The chemical problem at this site is to cover a long, methionine-rich surface without stranding the glutamines, asparagines and charged residues that interrupt it. The target is the nucleoid-associated protein AB57_1909 from Acinetobacter baumannii, and the binder is a 77-residue minibinder with two helices. Every structure and binding outcome here comes from computation, not experiment.

Target sequence: MNINMLMQQAQRMQKDMESNIKKAKEELAQTEVHAEAGGGLVKVTMTGRYIVKRIEINPELLQDEPDMIEDLIAAAVNDAVRQAEVVSEEKMQKANSGMGLPPGLAGMF

Starting binder: SRREERREQMIQQLPQRQAAFIALFKKAAAEELAEAKKKGASEEEIKKKEEEQKEIERQIRRLFAKMEAQLRDFLSQ

Structure prediction before any mutation:
């Protein structure tokens, strides 16, 4: 293997890593987690990139004191974050396992 | 935590791969110079090859630095 082939392999490794990271970010953005609090009085939908897409509040809850509403929202969001962390870790592990050496290099070490 | 251990393991793989890659590069570069000398290359030709090899090594090191930065950014979310 000559030095120009090694340069080309390093370039391919960089391109593959960039592509795998982009794909993982796109998959996380399309993955949704669904959390609840108060037996379903507050529902939160969040992406694997931690973007809140929707908060649903049961209209009956809107008649309660504001601090009750605020506490349930916080609980649901925190639960959504915990669920998103699990999904994100799974996707990061999958992305890392796809970042191996190029086939042409694997036999050289 | 287990999560932190996994992220640290992923980060550590890249410097190790770079070291192995650079060692292979240096071996191939030395073989190239030795072959050129055996075929009667002048001192000027050898010096030019060495400069070209050094530039290629710098480019490879830049690619690994870019990969490390991209991985660190990805894992920091």
């Amino acid at each position: 293997m000559n030095i120009n082939m090694l340069m080309q392999q390093a370039q391919r490794m960089q391109k593959d890593m960039e592509s795998n990271i982009k794909k993982a970010k796109e998959e996380l953005a399309q993955t949704e987690v669904h959390a609840e609090a108060g037996g379903g009085l507050v529902k939160v939908t969040m992406t694997g990139r931690y973007i809140v897409k929707r908060i649903e509040i049961n209209p009956e809850l809107l008649q309660d004191e504001p601090d009750m509403i605020e506490d349930l929202i916080a609980a649901a969001v925190n639960d959504a974050v915990r669920q998103a962390e699990v999904v994100s870790e799974e996707k990061m592990q999958k992305a890392n396992s796809g970042m191996g050496l190029p086939p042409g290099l694997a036999g050289m070490f | 935590s287990r999560r932190e251990e996994r992220r640290e393991q992923m980060i550590q793989q890249l410097p190790q791969r770079q070291a192995a890659f650079i060692a292979l590069f240096k071996k191939a570069a030395a073989e190239e110079l030795a072959e050129a000398k055996k075929k009667g290359a002048s001192e000027e030709e050898i010096k030019k090859k060495e400069e070209e090899q050094k530039e290629i090594e710098r480019q490879i090191r830049r690619l690994f630095a870019k990969m490390e930065a991209q991985l660190r950014d990805f894992l920091s979310q």

Each design modifies the working design, meaning the best so far, and all changes are in the binder.

The first design makes Pro15→Leu, Lys37→Arg, Arg58→Lys and Arg62→Glu, and computed binding goes up slightly. None of these positions holds a lasting contact with the target, before or after. However, binder Met10 gains contact with target Met92 and Gln93, and binder Gln13 hydrogen-bonds to target Asn96. Removing a proline may regularize the first helix, though that change is not tested alone. All four enter the working design.

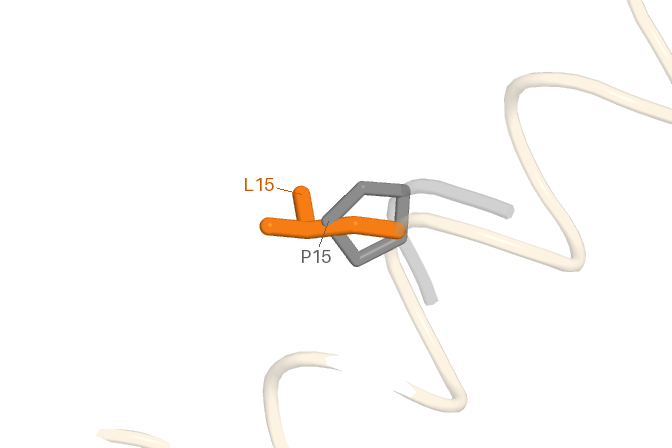
Pro15→Leu, with the old side chain gray and the new one orange; target residues, blue in the close-ups, are too distant to appear here. Dashes in these pictures mark polar contacts in a single prediction; a bond that most other predictions lack is treated as absent in the text.

Met10→Asn with Leu63→Tyr leaves computed binding about level. Asn10 hydrogen-bonds to target Asn96 but gives up Met92 and Gln93. Tyr63 keeps leucine's target neighbors, Met7, Ala10, Gln11 and Gln14, and adds a hydrogen bond to Gln11. The polar gains may simply offset lost packing, and neither change is kept.

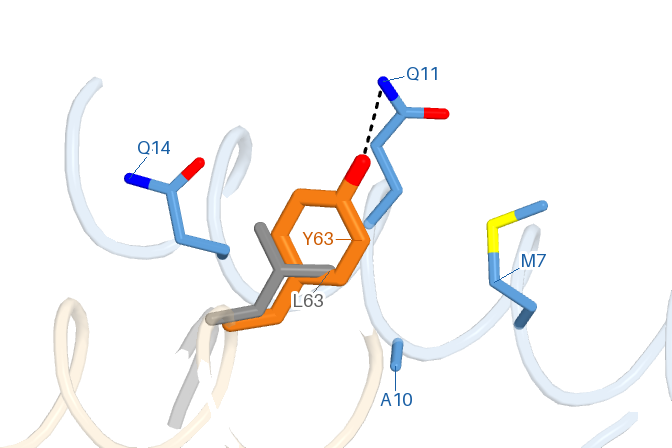
Leu63→Tyr beside target Met7, Ala10, Gln11 and Gln14.

Leu24→Val and Leu75→Val are predicted to be harmless, with no gain to carry forward. Position 24 moves from target Leu105 and Phe109 to Leu6, Met108 and Phe109, while position 75 still meets target Met92. Both spots seem to accept a shorter hydrophobic side chain.

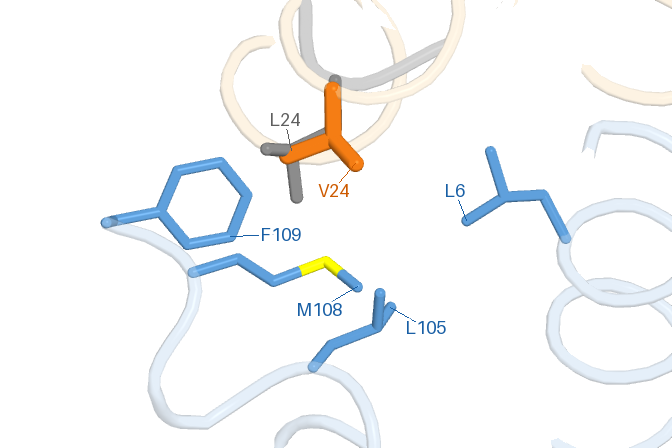
Leu24→Val with target Leu6, Leu105, Met108 and Phe109.

Combining Phe21→His, Ala23→Glu, Ile56→Lys and Leu63→Ala has little effect on expected affinity. His21 covers less of the target's N-terminal helix than phenylalanine but hydrogen-bonds to its backbone at Leu6. Lys56 still lies against target Ile3 and Met7 and adds a hydrogen bond to Asn4. Ala63 retains only target Ala10, and position 23 stays out of contact. The working design stands.

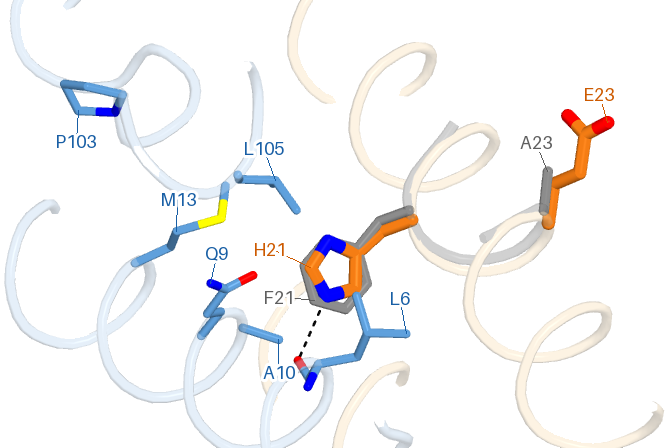
Phe21→His and Ala23→Glu with target Leu6, Gln9, Ala10 and Met13.

With Arg3→Tyr, Phe64→Val, Met67→Tyr and Gln70→Lys, computed binding goes down sharply. Tyr3 cannot keep arginine's salt bridge to target Glu85, and Val64 no longer reaches target Met13, which binder Phe21 also lets go. Tyr67 adds hydrogen bonds, and Lys70 trades a hydrogen bond to target Gln14 for a salt bridge to Glu18. Disrupted packing around Met13 is a plausible cause, but the changes cannot be separated, and all are dropped.

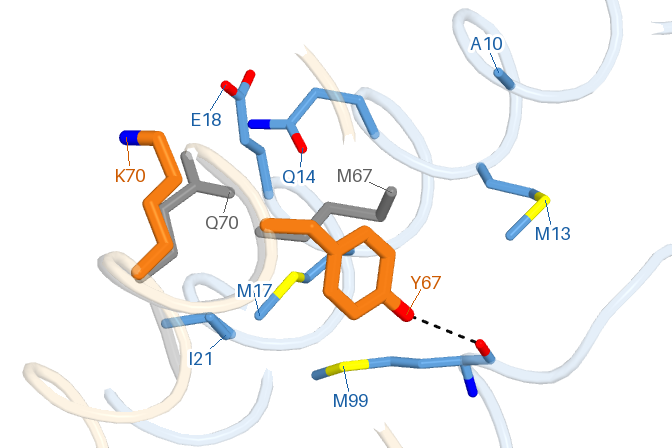
Met67→Tyr and Gln70→Lys among target Met13, Gln14, Met17, Glu18 and Met99.

Leu14→Ala plus Leu75→Tyr is predicted to be neutral and is not adopted. Leu14 only grazes target Met17, so there is probably little to lose by shortening it. Tyr75 rests on target Met92 as leucine does, and its larger ring finds no additional partner.

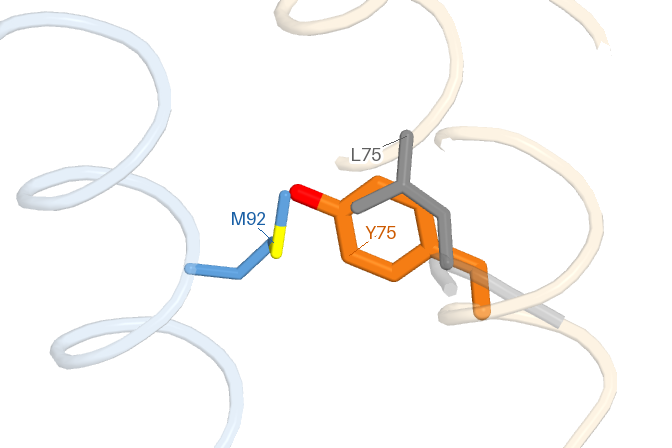
Leu75→Tyr next to target Met92.

Arg2→Gly, Met10→Ile, Leu24→Val and Leu63→Ala together hardly move computed binding. Position 2 is off the interface. Ile10 loses target Met92 but keeps Gln93 and Asn96, bonding to the latter through its own backbone. Val24 sits against target Leu6 and Leu105, and Ala63 again reaches only target Ala10. New hydrogen bonds from binder Arg17 may compensate for the smaller side chains. Nothing is retained.

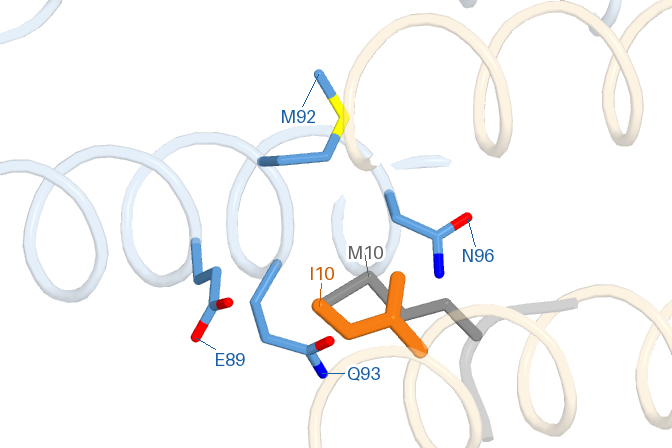
Met10→Ile near target Glu89, Met92, Gln93 and Asn96.

The set Arg17→Tyr, Phe21→Tyr, Phe25→Met and Met67→Tyr is expected to reduce affinity, and is discarded. The contacts do not readily explain this. All three tyrosines hydrogen-bond to the target backbone, Tyr17 spreads over hydrophobic target residues including Leu101 and Phe109, and Met25 keeps target Ile3 and Leu6. The extra bulk might shift the fit, since binder Ile60 loses target Ala10 and binder Leu24 loses target Leu105.

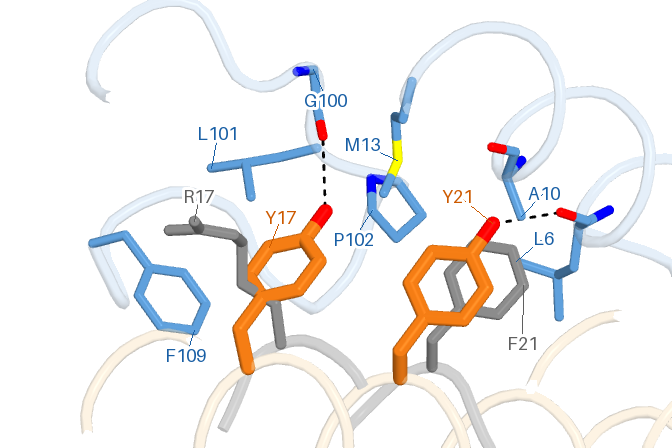
Phe21→Tyr and Arg17→Tyr with target Leu6, Ala10, Met13, Gly100 and Leu101.

After Arg6→Gln, Arg17→Ser, Phe25→Leu and Leu71→Met, computed binding is much the same, so the working design stays. Gln6 exchanges contact with target Glu89 for a hydrogen bond to Gln93. Ser17 loses the bond to the target's Met99 backbone and touches Leu101 instead. Leu25 still covers target Ile3 and Leu6, suggesting that this patch does not require a ring, while Met71 keeps target Met17 and adds Met99.

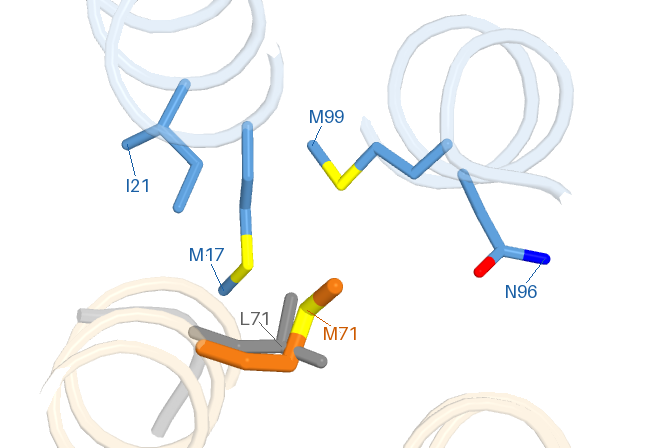
Leu71→Met among target Met17, Ile21, Asn96 and Met99.

Ala28→Trp, Gln53→Tyr, Gln59→Phe and Gln77→Met are predicted to be neither helpful nor harmful, and are left behind. Trp28 engages target Met1 and Ile3, Phe59 adds target Gln11, and Tyr53 has no stable partner. Met77 replaces a hydrogen bond to target Arg49 with packing against Lys25 and Arg49. Meanwhile, binder Ile60 and Leu63 lose target Met7, so gains at the edges may be paid for in the middle.

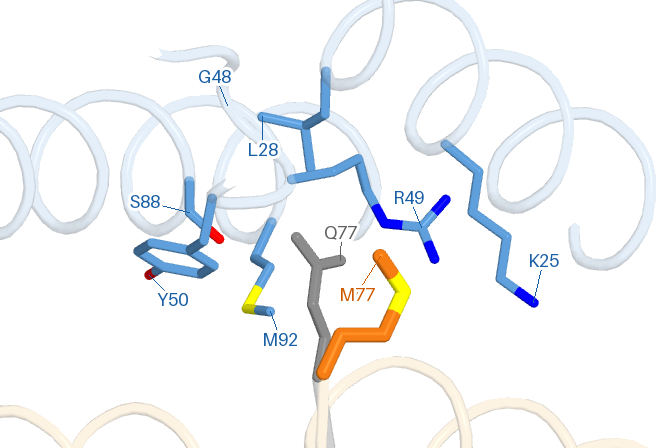
Gln77→Met near target Lys25, Leu28 and Arg49.

Ile56→Asn and Gln70→Glu leave expected affinity roughly unchanged. Asn56 keeps target Met7 but loses Ile3, and Glu70 gives up a hydrogen bond to target Gln14 while placing its negative charge near Glu18. Both look unfavorable, though new contacts elsewhere, such as binder Ala20 with target Leu105, may cushion them. Neither is kept.

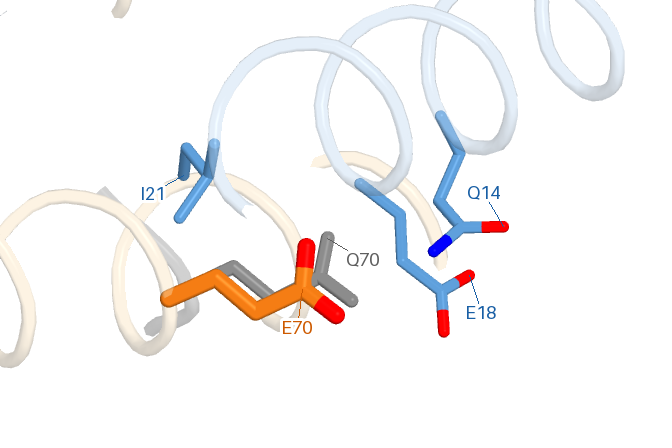
Gln70→Glu with target Gln14, Glu18 and Ile21.

With Phe21→His, Leu24→Val, Leu63→Ala and Met67→Gln, computed binding goes up. His21 hydrogen-bonds to the target's Leu6 backbone and to Gln9. Gln67 bonds to the target's Met13 backbone while staying against Gln14 and Met17. Val24 meets target Leu6 and Leu105, and Ala63 meets target Gln11.

Polar side chains that also pack seem well suited to this target helix, with its mixture of amides and hydrophobic groups. The first three changes have all appeared in neutral designs, which points to Gln67 or to the combination, but Gln67 is not isolated. All four join the working design.

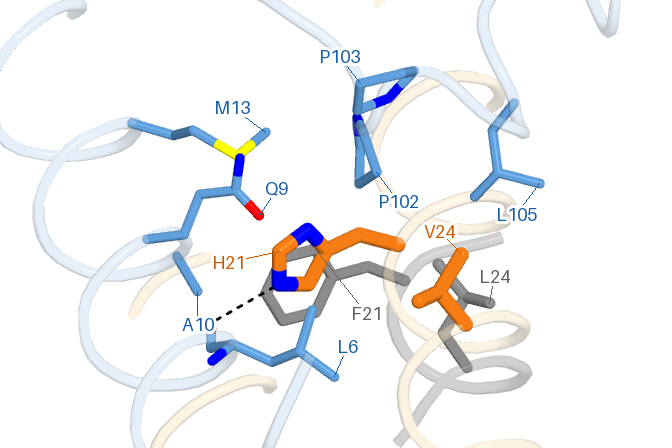
Phe21→His and Leu24→Val beside target Leu6, Gln9, Pro102 and Leu105.

Ala20→Tyr, Lys66→Leu, Gln70→Lys and Phe74→Glu produce no clear shift in computed binding and are not carried forward. Tyr20 makes broad contact with the target's C-terminal segment, including backbone hydrogen bonds at Leu105 and Ala106. Leu66 stays on target Gln14, while Lys70 leaves it for target Ile21. Glu74 forms a salt bridge to target Lys25 but loses Ala24 and Met92. The gains and losses apparently balance.

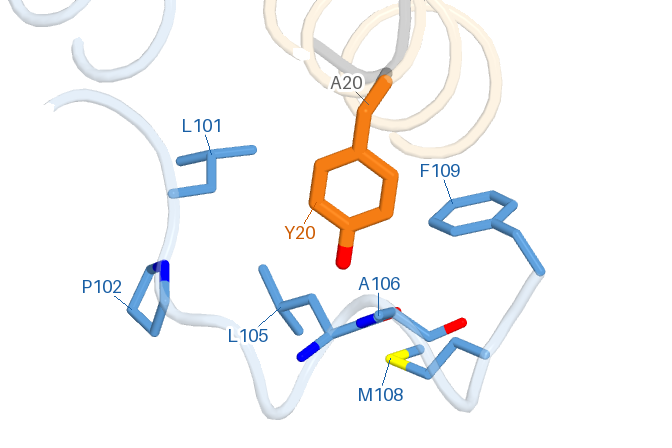
Ala20→Tyr with target Leu101, Leu105, Ala106 and Phe109.

Together, Met10→Leu, His21→Phe, Ala63→Leu and Gln70→Ala are predicted to be harmful. Leu10 reproduces methionine's contacts. Phe21 and Leu63 touch more of the target, but histidine's hydrogen bonds disappear, and Ala70 loses target Gln14 and Glu18. The missing polar contacts are a likely cost, and the working design is unchanged.

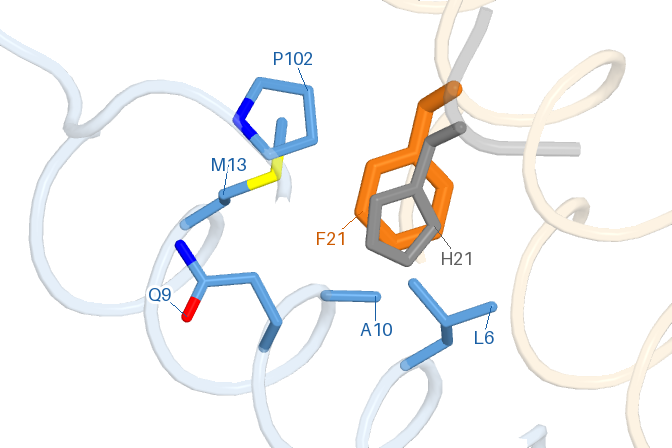
His21→Phe with target Leu6, Gln9, Ala10, Met13 and Pro102.

Making only His21→Phe and Ala63→Leu also sends computed binding down. Again the larger residues cover more surface while the bonds to target Leu6 and Gln9 vanish. Binder Met10 and Arg17 lose hydrogen bonds to target Asn96 as well. His21 and Ala63 therefore stay: as a pair they appear to matter alongside Val24 and Gln67, although their separate shares are unknown.

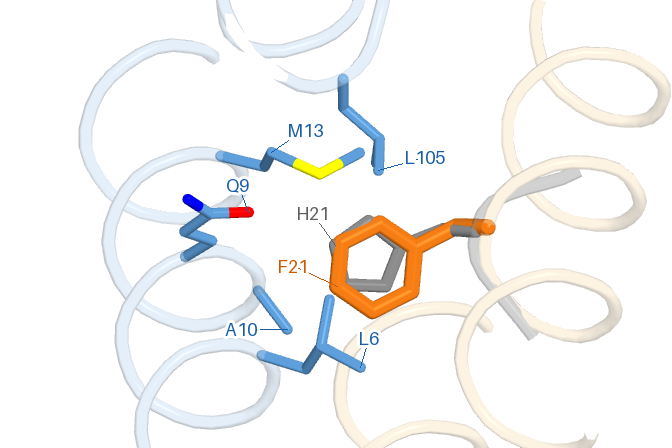
His21→Phe with target Leu6, Gln9, Ala10, Met13 and Leu105.

Leu71→Phe with Leu75→Ile is expected to enhance affinity slightly. The target partners remain Met17 and Asn96 for position 71 and Met92 for position 75, so the contacts alone give no explanation. An aromatic ring often sits well against methionine and may fill this space more snugly. Both changes enter the working design.

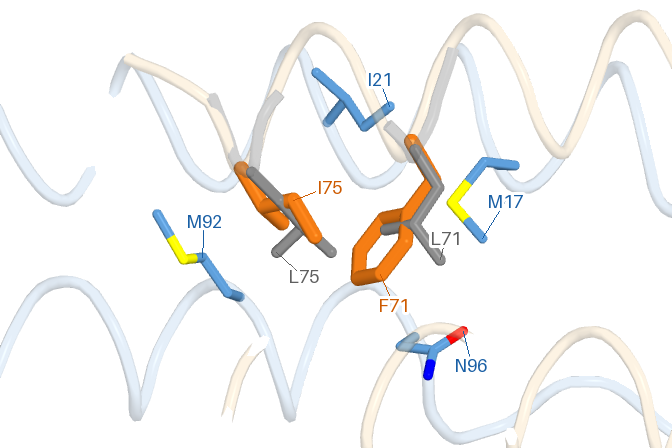
Leu71→Phe and Leu75→Ile among target Met17, Ile21, Met92 and Asn96.

Gln13→Glu, Arg17→Gln, Glu50→Lys and Phe71→Met bring computed binding down and are rejected. Glu13 loses a hydrogen bond to target Gln93. Gln17 gives up arginine's bonds to both the side chain and backbone of target Asn96, turning to the backbone of Met99 and Gly100. Met71 keeps the same partners, and position 50 has none. A weakened polar network around target Gln93 and Asn96 is a reasonable reading, though losing the ring could contribute.

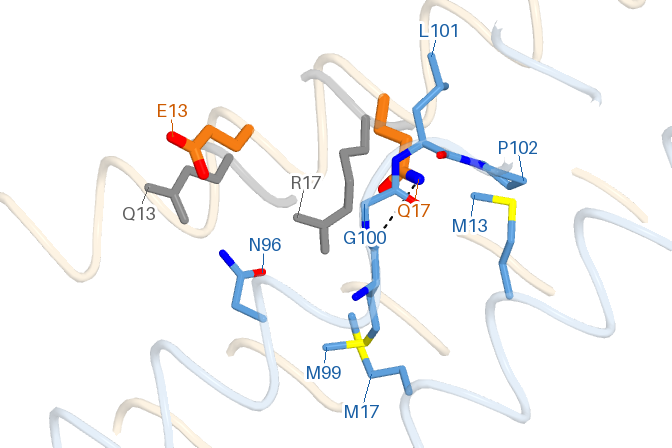
Arg17→Gln and Gln13→Glu near target Asn96, Met99, Gly100 and Leu101.

Met10→Leu and Ile75→Leu are predicted to be harmless but do not displace the working design. Both positions keep their contacts, including those with target Met92. Since leucine can return to position 75 without evident cost, the earlier small gain may owe more to Phe71.

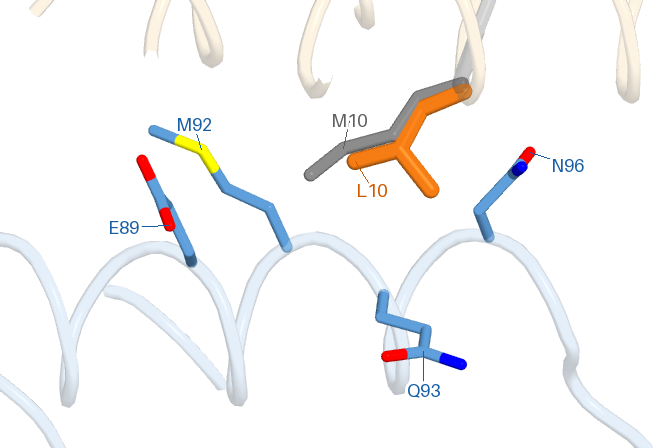
Met10→Leu beside target Glu89, Met92, Gln93 and Asn96.

Met10→Ser, Val24→Met, Gln67→Val and Phe71→Asp are expected to reduce affinity greatly. Ser10 bonds to target Asn96 but leaves Met92 and Gln93, Met24 trades target Leu105 for Pro103, and Val67 loses the bond to the target's Met13 backbone. Asp71 scarcely reaches target Met17 or Asn96, and binder Arg17 loses its bonds to Asn96 too. Replacing a ring with a short, charged group beside a methionine is probably costly, but it cannot take sole blame. None of these is kept.

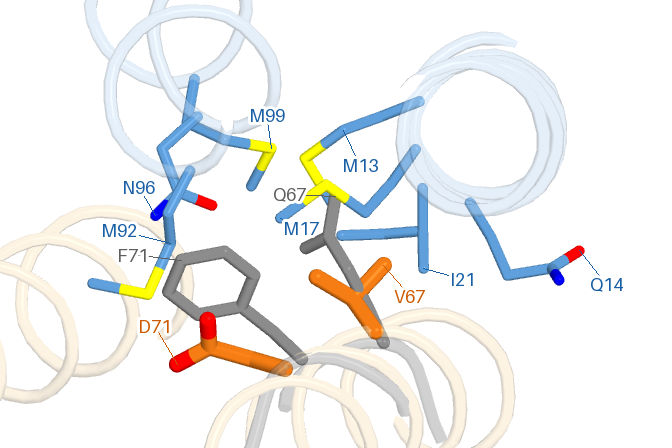
Gln67→Val and Phe71→Asp among target Met13, Gln14, Met17 and Asn96.

The best design overall is the one that introduces Leu71→Phe and Leu75→Ile. It also carries Pro15→Leu, Phe21→His, Leu24→Val, Lys37→Arg, Arg58→Lys, Arg62→Glu, Leu63→Ala and Met67→Gln. Its computed binding is far better than the starting binder's, and its interface is predicted with confidence.

Final binder: SRREERREQMIQQLLQRQAAHIAVFKKAAAEELAEARKKGASEEEIKKKEEEQKEIEKQIREAFAKQEAQFRDFISQ

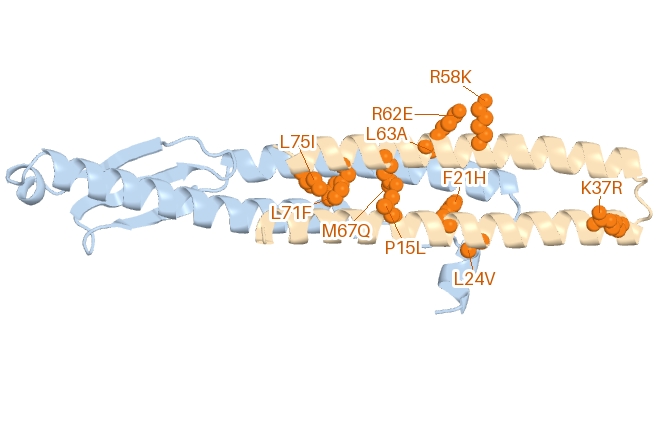
The final complex, with the target pale blue, the binder pale orange and side chains that differ from the start shown as orange spheres.

For this target, the predictions favor a hydrophobic face with hydrogen-bonding residues set into it. Binder Val24, Phe25, Ile56, Ile60 and Phe64 together cover target Ile3, Leu6, Met7, Ala10 and Met13. Binder Phe71 meets target Met17, while binder Met10, Phe74 and Ile75 gather around target Met92. Positions 24 and 75 tolerate hydrophobic residues of different shapes.

Along the target's N-terminal helix, the favored combination is His21 and Gln67, which pack and bond to its backbone, with a small Ala63 and with Gln70 bonding to target Gln14 and Glu18. Binder Gln13 and Arg17 hold target Gln93 and Asn96, and binder Arg3 and Arg6 pair with target Glu85 and Glu89.

The predictions disfavor restoring Phe21 and Leu63 together. Less certainly, because these changes come in groups, they also argue against crowding tyrosines into positions 17, 21 and 67, shrinking Phe64, breaking the network around target Asn96, or putting an acid at position 71.